The target is a DUF3211 domain-containing protein from Acidianus.

Target sequence: MLIVDEIPIKLYGNEIKIFADPEFLLPNLLGGEMVKVDGKEFTAQIPMRGGGAMIAFGSIMVSSNSVTYFIDIAGYGKGKGGKIKLTLNSSIIRIEIDMKLPIEILNAGVIKGKVKDFKTKIEELLRQERIRRKL

Starting minibinder: MIKEFVKKKFKEDKVTAAIYVEAFQLLAKGSDEVYEALKEYKEKTKDEDNKRQVSALIRFYEAMKQ

All structures and binding effects here are computed, and none is measured.

Trial 1 makes Phe24→Asn/Ala28→Arg in the binder's helix 2. Phe24 rests on target Met34, Thr43, Gln45 and Ile55, while Ala28 grazes Met34. This binder is predicted to engage the target far less tightly than the starting design, the current lead. It finds no reliable placement, perhaps because both swaps put polar groups against partly nonpolar surface.

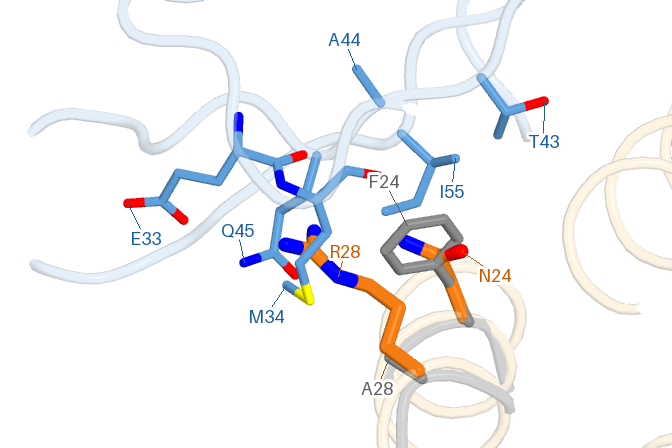
Phe24→Asn/Ala28→Arg overlaid on the earlier pose, with old side chains gray, new ones orange and target residues, including Met34 and Ile55, blue. Dashes in these pictures mark polar contacts in a single prediction; the description keeps to bonds found in a majority of the models.

Trial 2 changes the same ring alone, with Phe24→Leu. Predicted call: greatly reduces binding. Leucine keeps target Met34, Gln45 and Ile55 but misses Thr43, and binder Arg52 leaves target Lys78. Hydrophobicity alone seems unable to replace the flat ring.

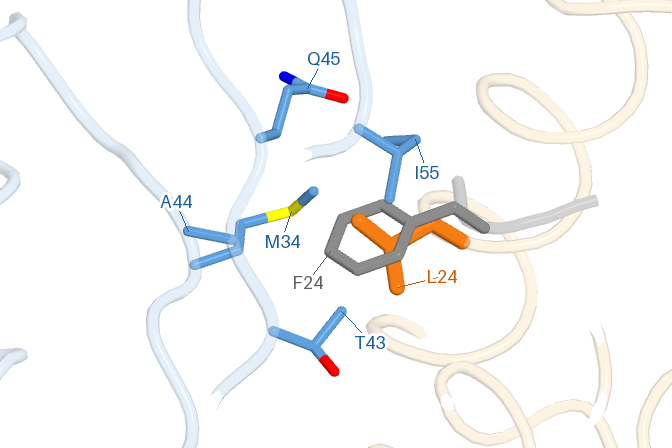
Phe24→Leu beside target Met34, Thr43, Gln45 and Ile55.

Trial 3 is Met64→Gln in helix 4, where methionine lies against target Lys36. Following the swap, the modelled complex is less stable. Glutamine still meets Lys36, and the contacts do not explain the decline.

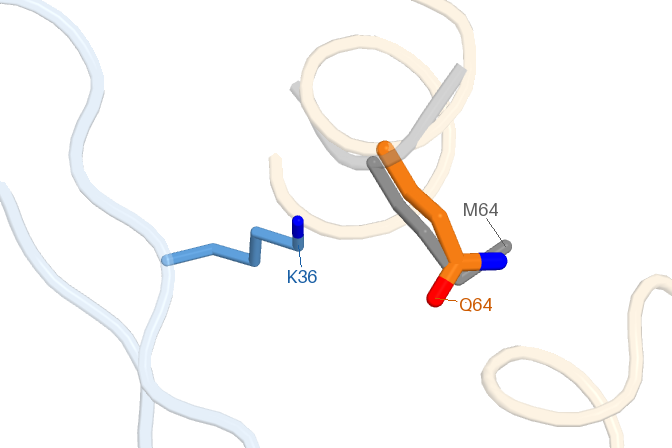
Met64→Gln beside target Lys36.

Trial 4 makes Ala17→Arg/Phe24→Ile, changing the binder's contacts with target Tyr76 and the Met34/Ile55 patch. Once these swaps are made, the predicted interaction is severely undermined. No dependable pose emerges. Losing the ring may contribute, but arginine's effect cannot be separated.

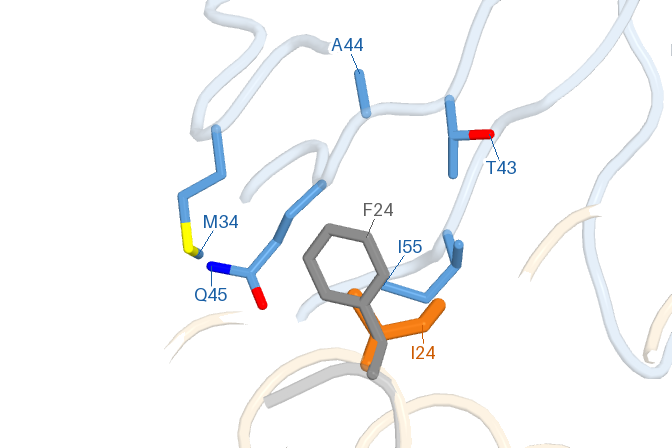
Phe24→Ile overlaid on the earlier pose, near target Met34, Gln45 and Ile55.

Trial 5 makes Phe60→Trp/Ala63→Ile in helix 4. Phe60 touches target Met34, Lys36 and Thr43, and Ala63 touches Lys36. This binder is predicted to engage the target more tightly than the current lead. Tryptophan keeps those partners and hydrogen-bonds to the Met34 backbone, which phenylalanine's ring cannot do. Isoleucine extends to target Asp38, which also gains a salt bridge with binder Arg59. Either swap could be responsible, and both carry forward.

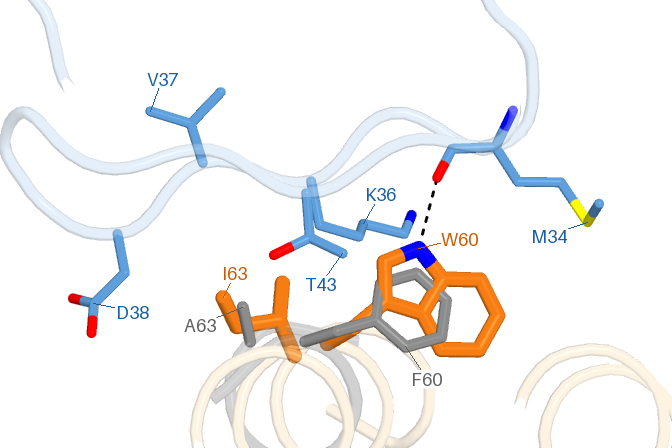
Phe60→Trp/Ala63→Ile beside target Met34, Lys36, Asp38 and Thr43.

Trial 6, Ile63→Pro, replaces the side chain spanning target Lys36 and Asp38. Predicted call: reduces binding. Proline holds no lasting target contact and, lacking a backbone NH, may also disturb the end of the helix.

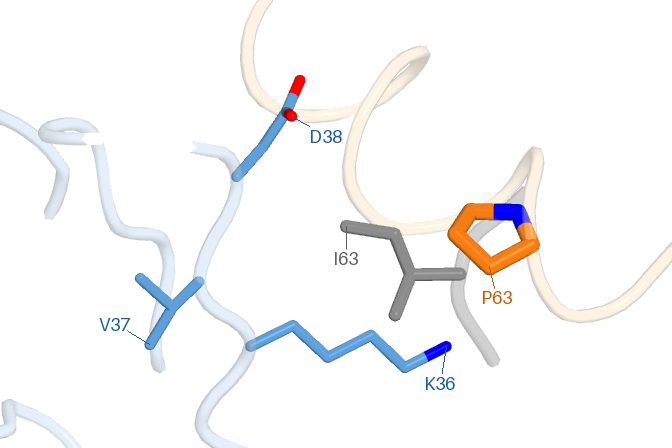
Ile63→Pro beside target Lys36, Val37 and Asp38.

Trial 7 makes Thr16→Asn/Met64→Lys. Thr16, in a binder loop, brushes target Gly75, and Met64 meets target Lys36. Following the swaps, the computed complex is more stable. Both new residues keep the old contacts, leaving the gain unexplained. The pair joins the current lead.

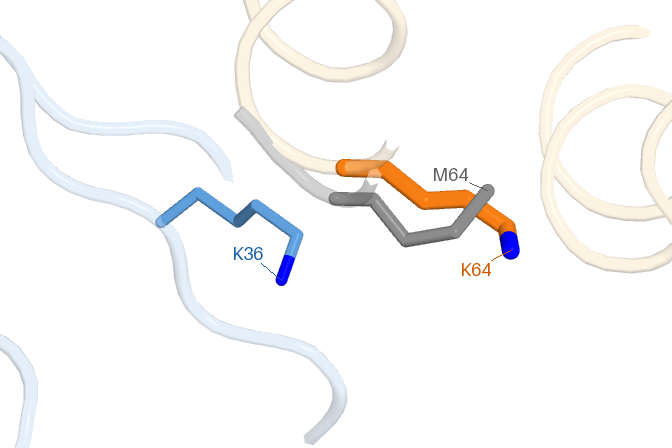
Met64→Lys beside target Lys36.

Trial 8 makes Asp49→Glu/Leu57→Asn in helix 4. Asp49 leans on target Lys78, while Leu57 scarcely reaches target Ile55. With both made, the predicted interaction is badly undermined, and the binder's placement is uncertain. Leu57 may support the binder's own fold, a role poorly suited to asparagine, though neither swap is tested alone.

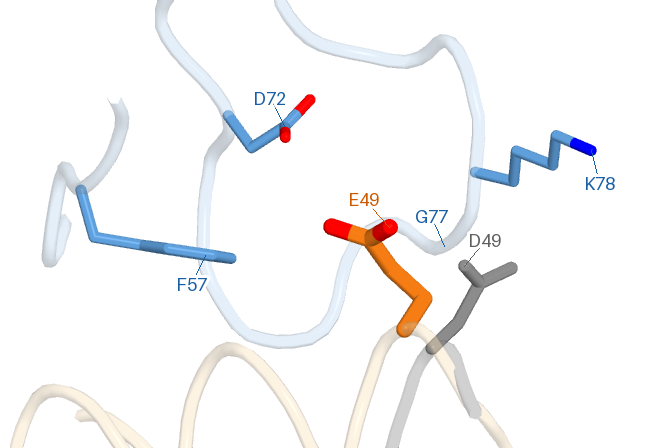
Asp49→Glu overlaid on the earlier pose, near target Gly77 and Lys78.

Trial 9 is Phe24→Trp/Ala28→Leu. Phe24 now covers target Met34, Gln45 and Ile55, with Ala28 just reaching Met34. The resulting binder is expected to engage far less tightly than the current lead. Trp24 gains target Thr43 and a hydrogen bond to Gln45 but cedes Met34 to binder Leu28, while binder Val21 loses target Ala53. The combined bulk may unseat helix 2.

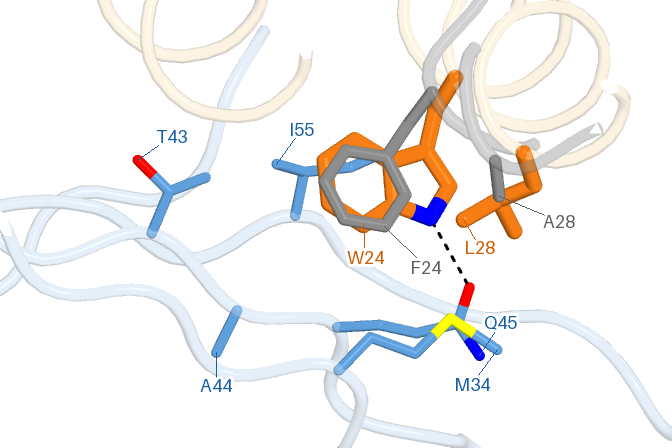
Phe24→Trp/Ala28→Leu beside target Met34, Thr43, Gln45 and Ile55.

Trial 10 makes Arg52→His/Trp60→Tyr. Arg52 lies on target Phe57 and forms a salt bridge with Asp72, while Trp60 contacts target Met34, Lys36 and Thr43. Predicted call: sharply reduces binding. Histidine keeps Phe57 without the salt bridge, and tyrosine loses both the packing and the hydrogen bond at Met34. Either loss could matter.

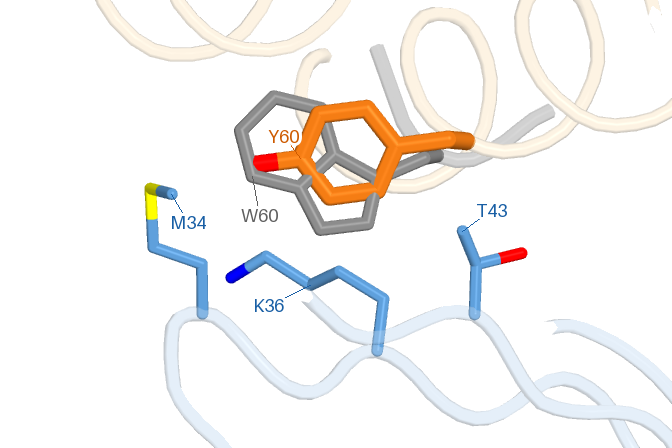
Trp60→Tyr beside target Met34, Lys36 and Thr43.

Trial 11 makes Ala56→Met/Lys64→Glu. Ala56 sits against target Phe57, its backbone hydrogen-bonded to target Thr43, and Lys64 touches target Lys36. Following the swaps, the modelled complex is much less stable. Methionine reaches target Glu41 but loses the Thr43 bond, and binder Trp60 loses its packing with target Met34. Crowding at position 56 may outweigh glutamate's new salt bridge to Lys36.

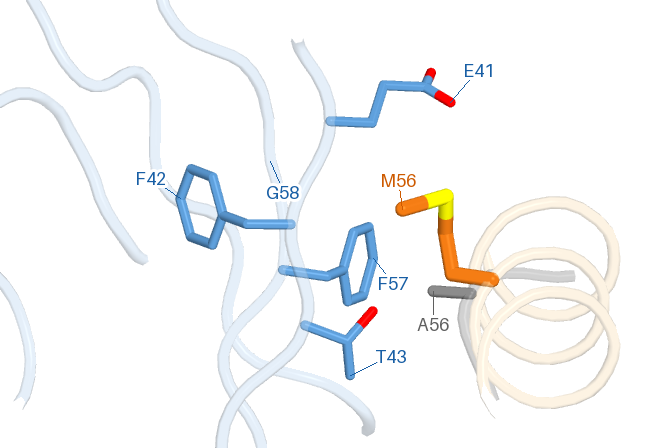
Ala56→Met beside target Glu41, Thr43 and Phe57.

Trial 12 makes Val21→Phe/Phe24→Leu. Val21 nestles against target Ala53, Met54 and Ile55, next to the patch under binder Phe24. Once both are made, the predicted interaction is greatly weakened, with no trustworthy pose. Leu24 is already costly alone, so the effect of Phe21 remains unclear.

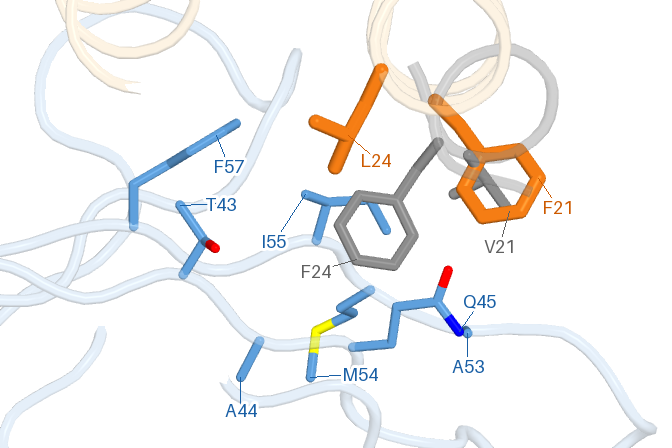
Val21→Phe/Phe24→Leu overlaid on the earlier pose, near target Gln45, Ala53, Met54 and Ile55.

Trial 13 is Gln53→Ala in helix 4. The glutamine touches target Phe57 and Ala74 and hydrogen-bonds to the Gly75 backbone. The binder bearing alanine is predicted to engage more tightly than the current lead. It gives up that bond but keeps both packing partners, while binder Asp49 gains contact with target Gly77 and a hydrogen bond to the Lys78 backbone. A smaller side chain may let the helix settle against this target loop. The swap carries forward.

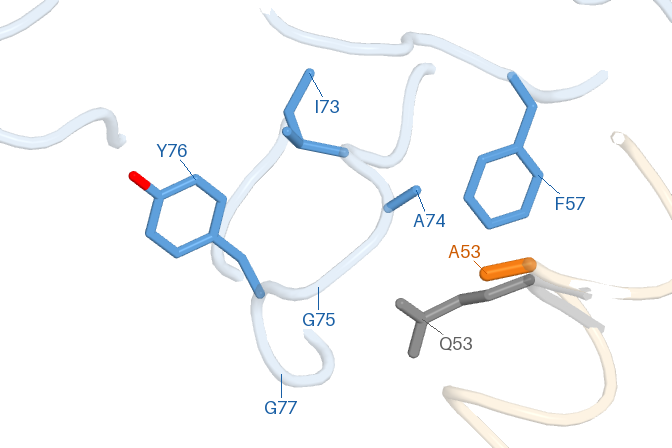
Gln53→Ala beside target Phe57, Ala74, Gly75 and Gly77.

Trial 14 makes Ala17→Phe/Ile63→Tyr. Ala17 adjoins target Gly75 and Tyr76, and Ile63 spans target Lys36 and Asp38. Predicted call: strongly reduces binding. Phenylalanine reaches target Met48, Met54 and Ile73, but binder Val21 loses target Met54 and Ile55. Tyrosine hydrogen-bonds to Asp38 and leaves Lys36. The new contacts seem to come at the expense of existing packing.

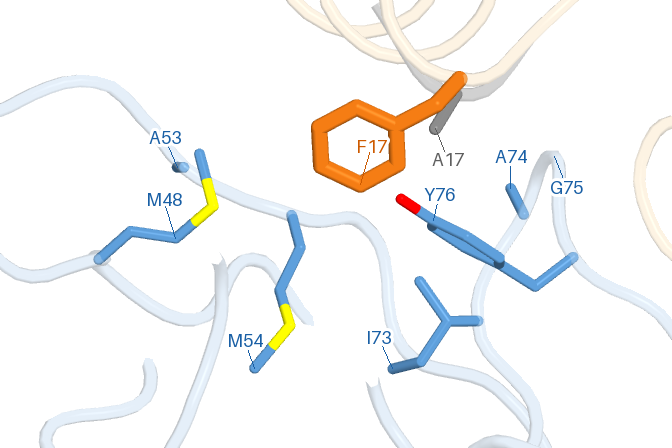
Ala17→Phe beside target Met48, Met54, Ile73 and Tyr76.

Trial 15 makes Leu57→Asp/Arg59→Tyr. Leu57 skims target Ile55, and Arg59 pairs with target Asp38. Following the swaps, the computed complex is far less stable. Its geometry is too uncertain to read, but removing a salt bridge and putting charge at a nonpolar position are both plausible costs.

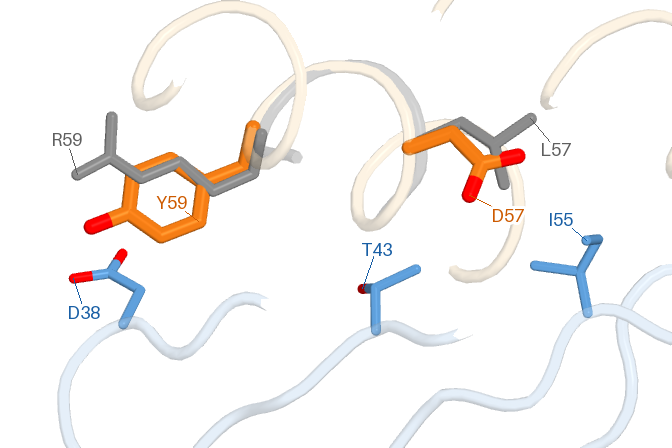
Leu57→Asp/Arg59→Tyr overlaid on the earlier pose, near target Asp38, Thr43 and Ile55.

Trial 16, Ala56→Val, changes only the residue facing target Thr43 and Phe57. Once it is made, the predicted interaction is heavily undermined. The binder shifts: valine meets target Ile55 instead, binder Val21 loses target Ala53 and Ile55, and binder Phe24 leaves target Met34. A branched side chain probably does not fit here.

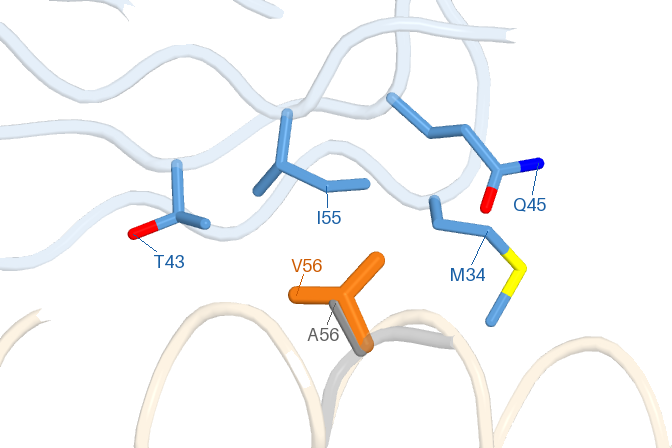
Ala56→Val with the old binder overlaid on the new pose, near target Met34, Thr43 and Ile55.

Trial 17 makes Ala56→Ser at the same site by target Thr43 and Phe57. This binder is predicted to engage about as tightly as the current lead. Serine seems small enough to preserve both contacts, but its extra hydrogen bond to Thr43 brings no clear gain. Alanine stays.

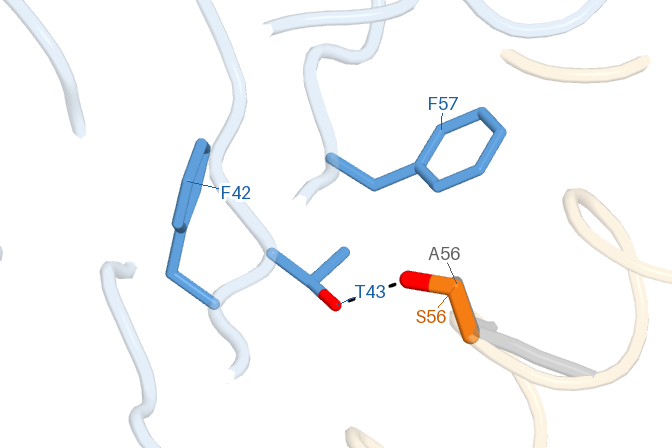
Ala56→Ser beside target Phe42, Thr43 and Phe57.

The best design comes from trial 13 and carries Thr16→Asn/Gln53→Ala/Phe60→Trp/Ala63→Ile/Met64→Lys. Its interface is confidently modelled, and its predicted binding is far better than the starting design's.

Final sequence: MIKEFVKKKFKEDKVNAAIYVEAFQLLAKGSDEVYEALKEYKEKTKDEDNKRAVSALIRWYEIKKQ

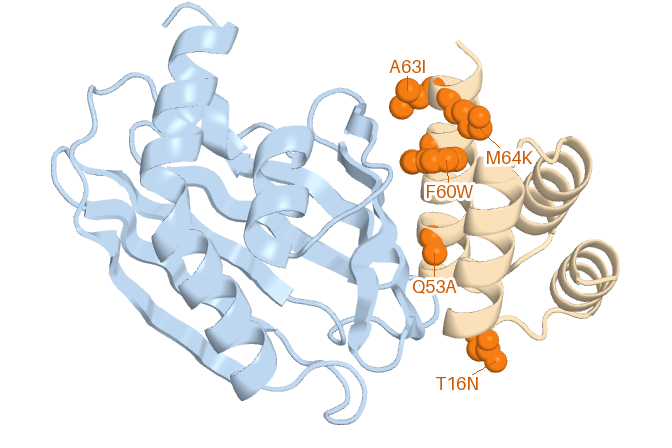
The final complex, with the target pale blue, the binder pale orange and side chains that differ from the start as orange spheres.

The predictions favor an interface carried by two binder helices. On helix 2, they favor Phe24 over target Met34, Gln45 and Ile55. Every variant replacing it fares far worse, although only leucine is tested alone. Compact Ala17 and Val21 accompany it, along with the unvaried Tyr20 on target Ala74 and Gly75 and Gln25 bonded to target Gln45.

On helix 4, they favor small residues facing target Phe57: alanine at 53, and alanine or serine at 56. Binder Arg52 and Arg59 supply positive charge to target Asp72 and Asp38, while binder Asp49 bonds to the target's Lys78 backbone. The hydrogen-bonding aromatic Trp60 and nonpolar Ile63 are favored as a pair, as are the binder's Asn16 and Lys64.

The predictions argue against valine at 56, proline at 63 and glutamine at 64. On the weaker evidence of paired swaps, they also discourage bulk at 17, 28 or 56 and polar residues at 57. An added hydrogen bond or salt bridge does not appear to compensate for disturbed packing on this surface.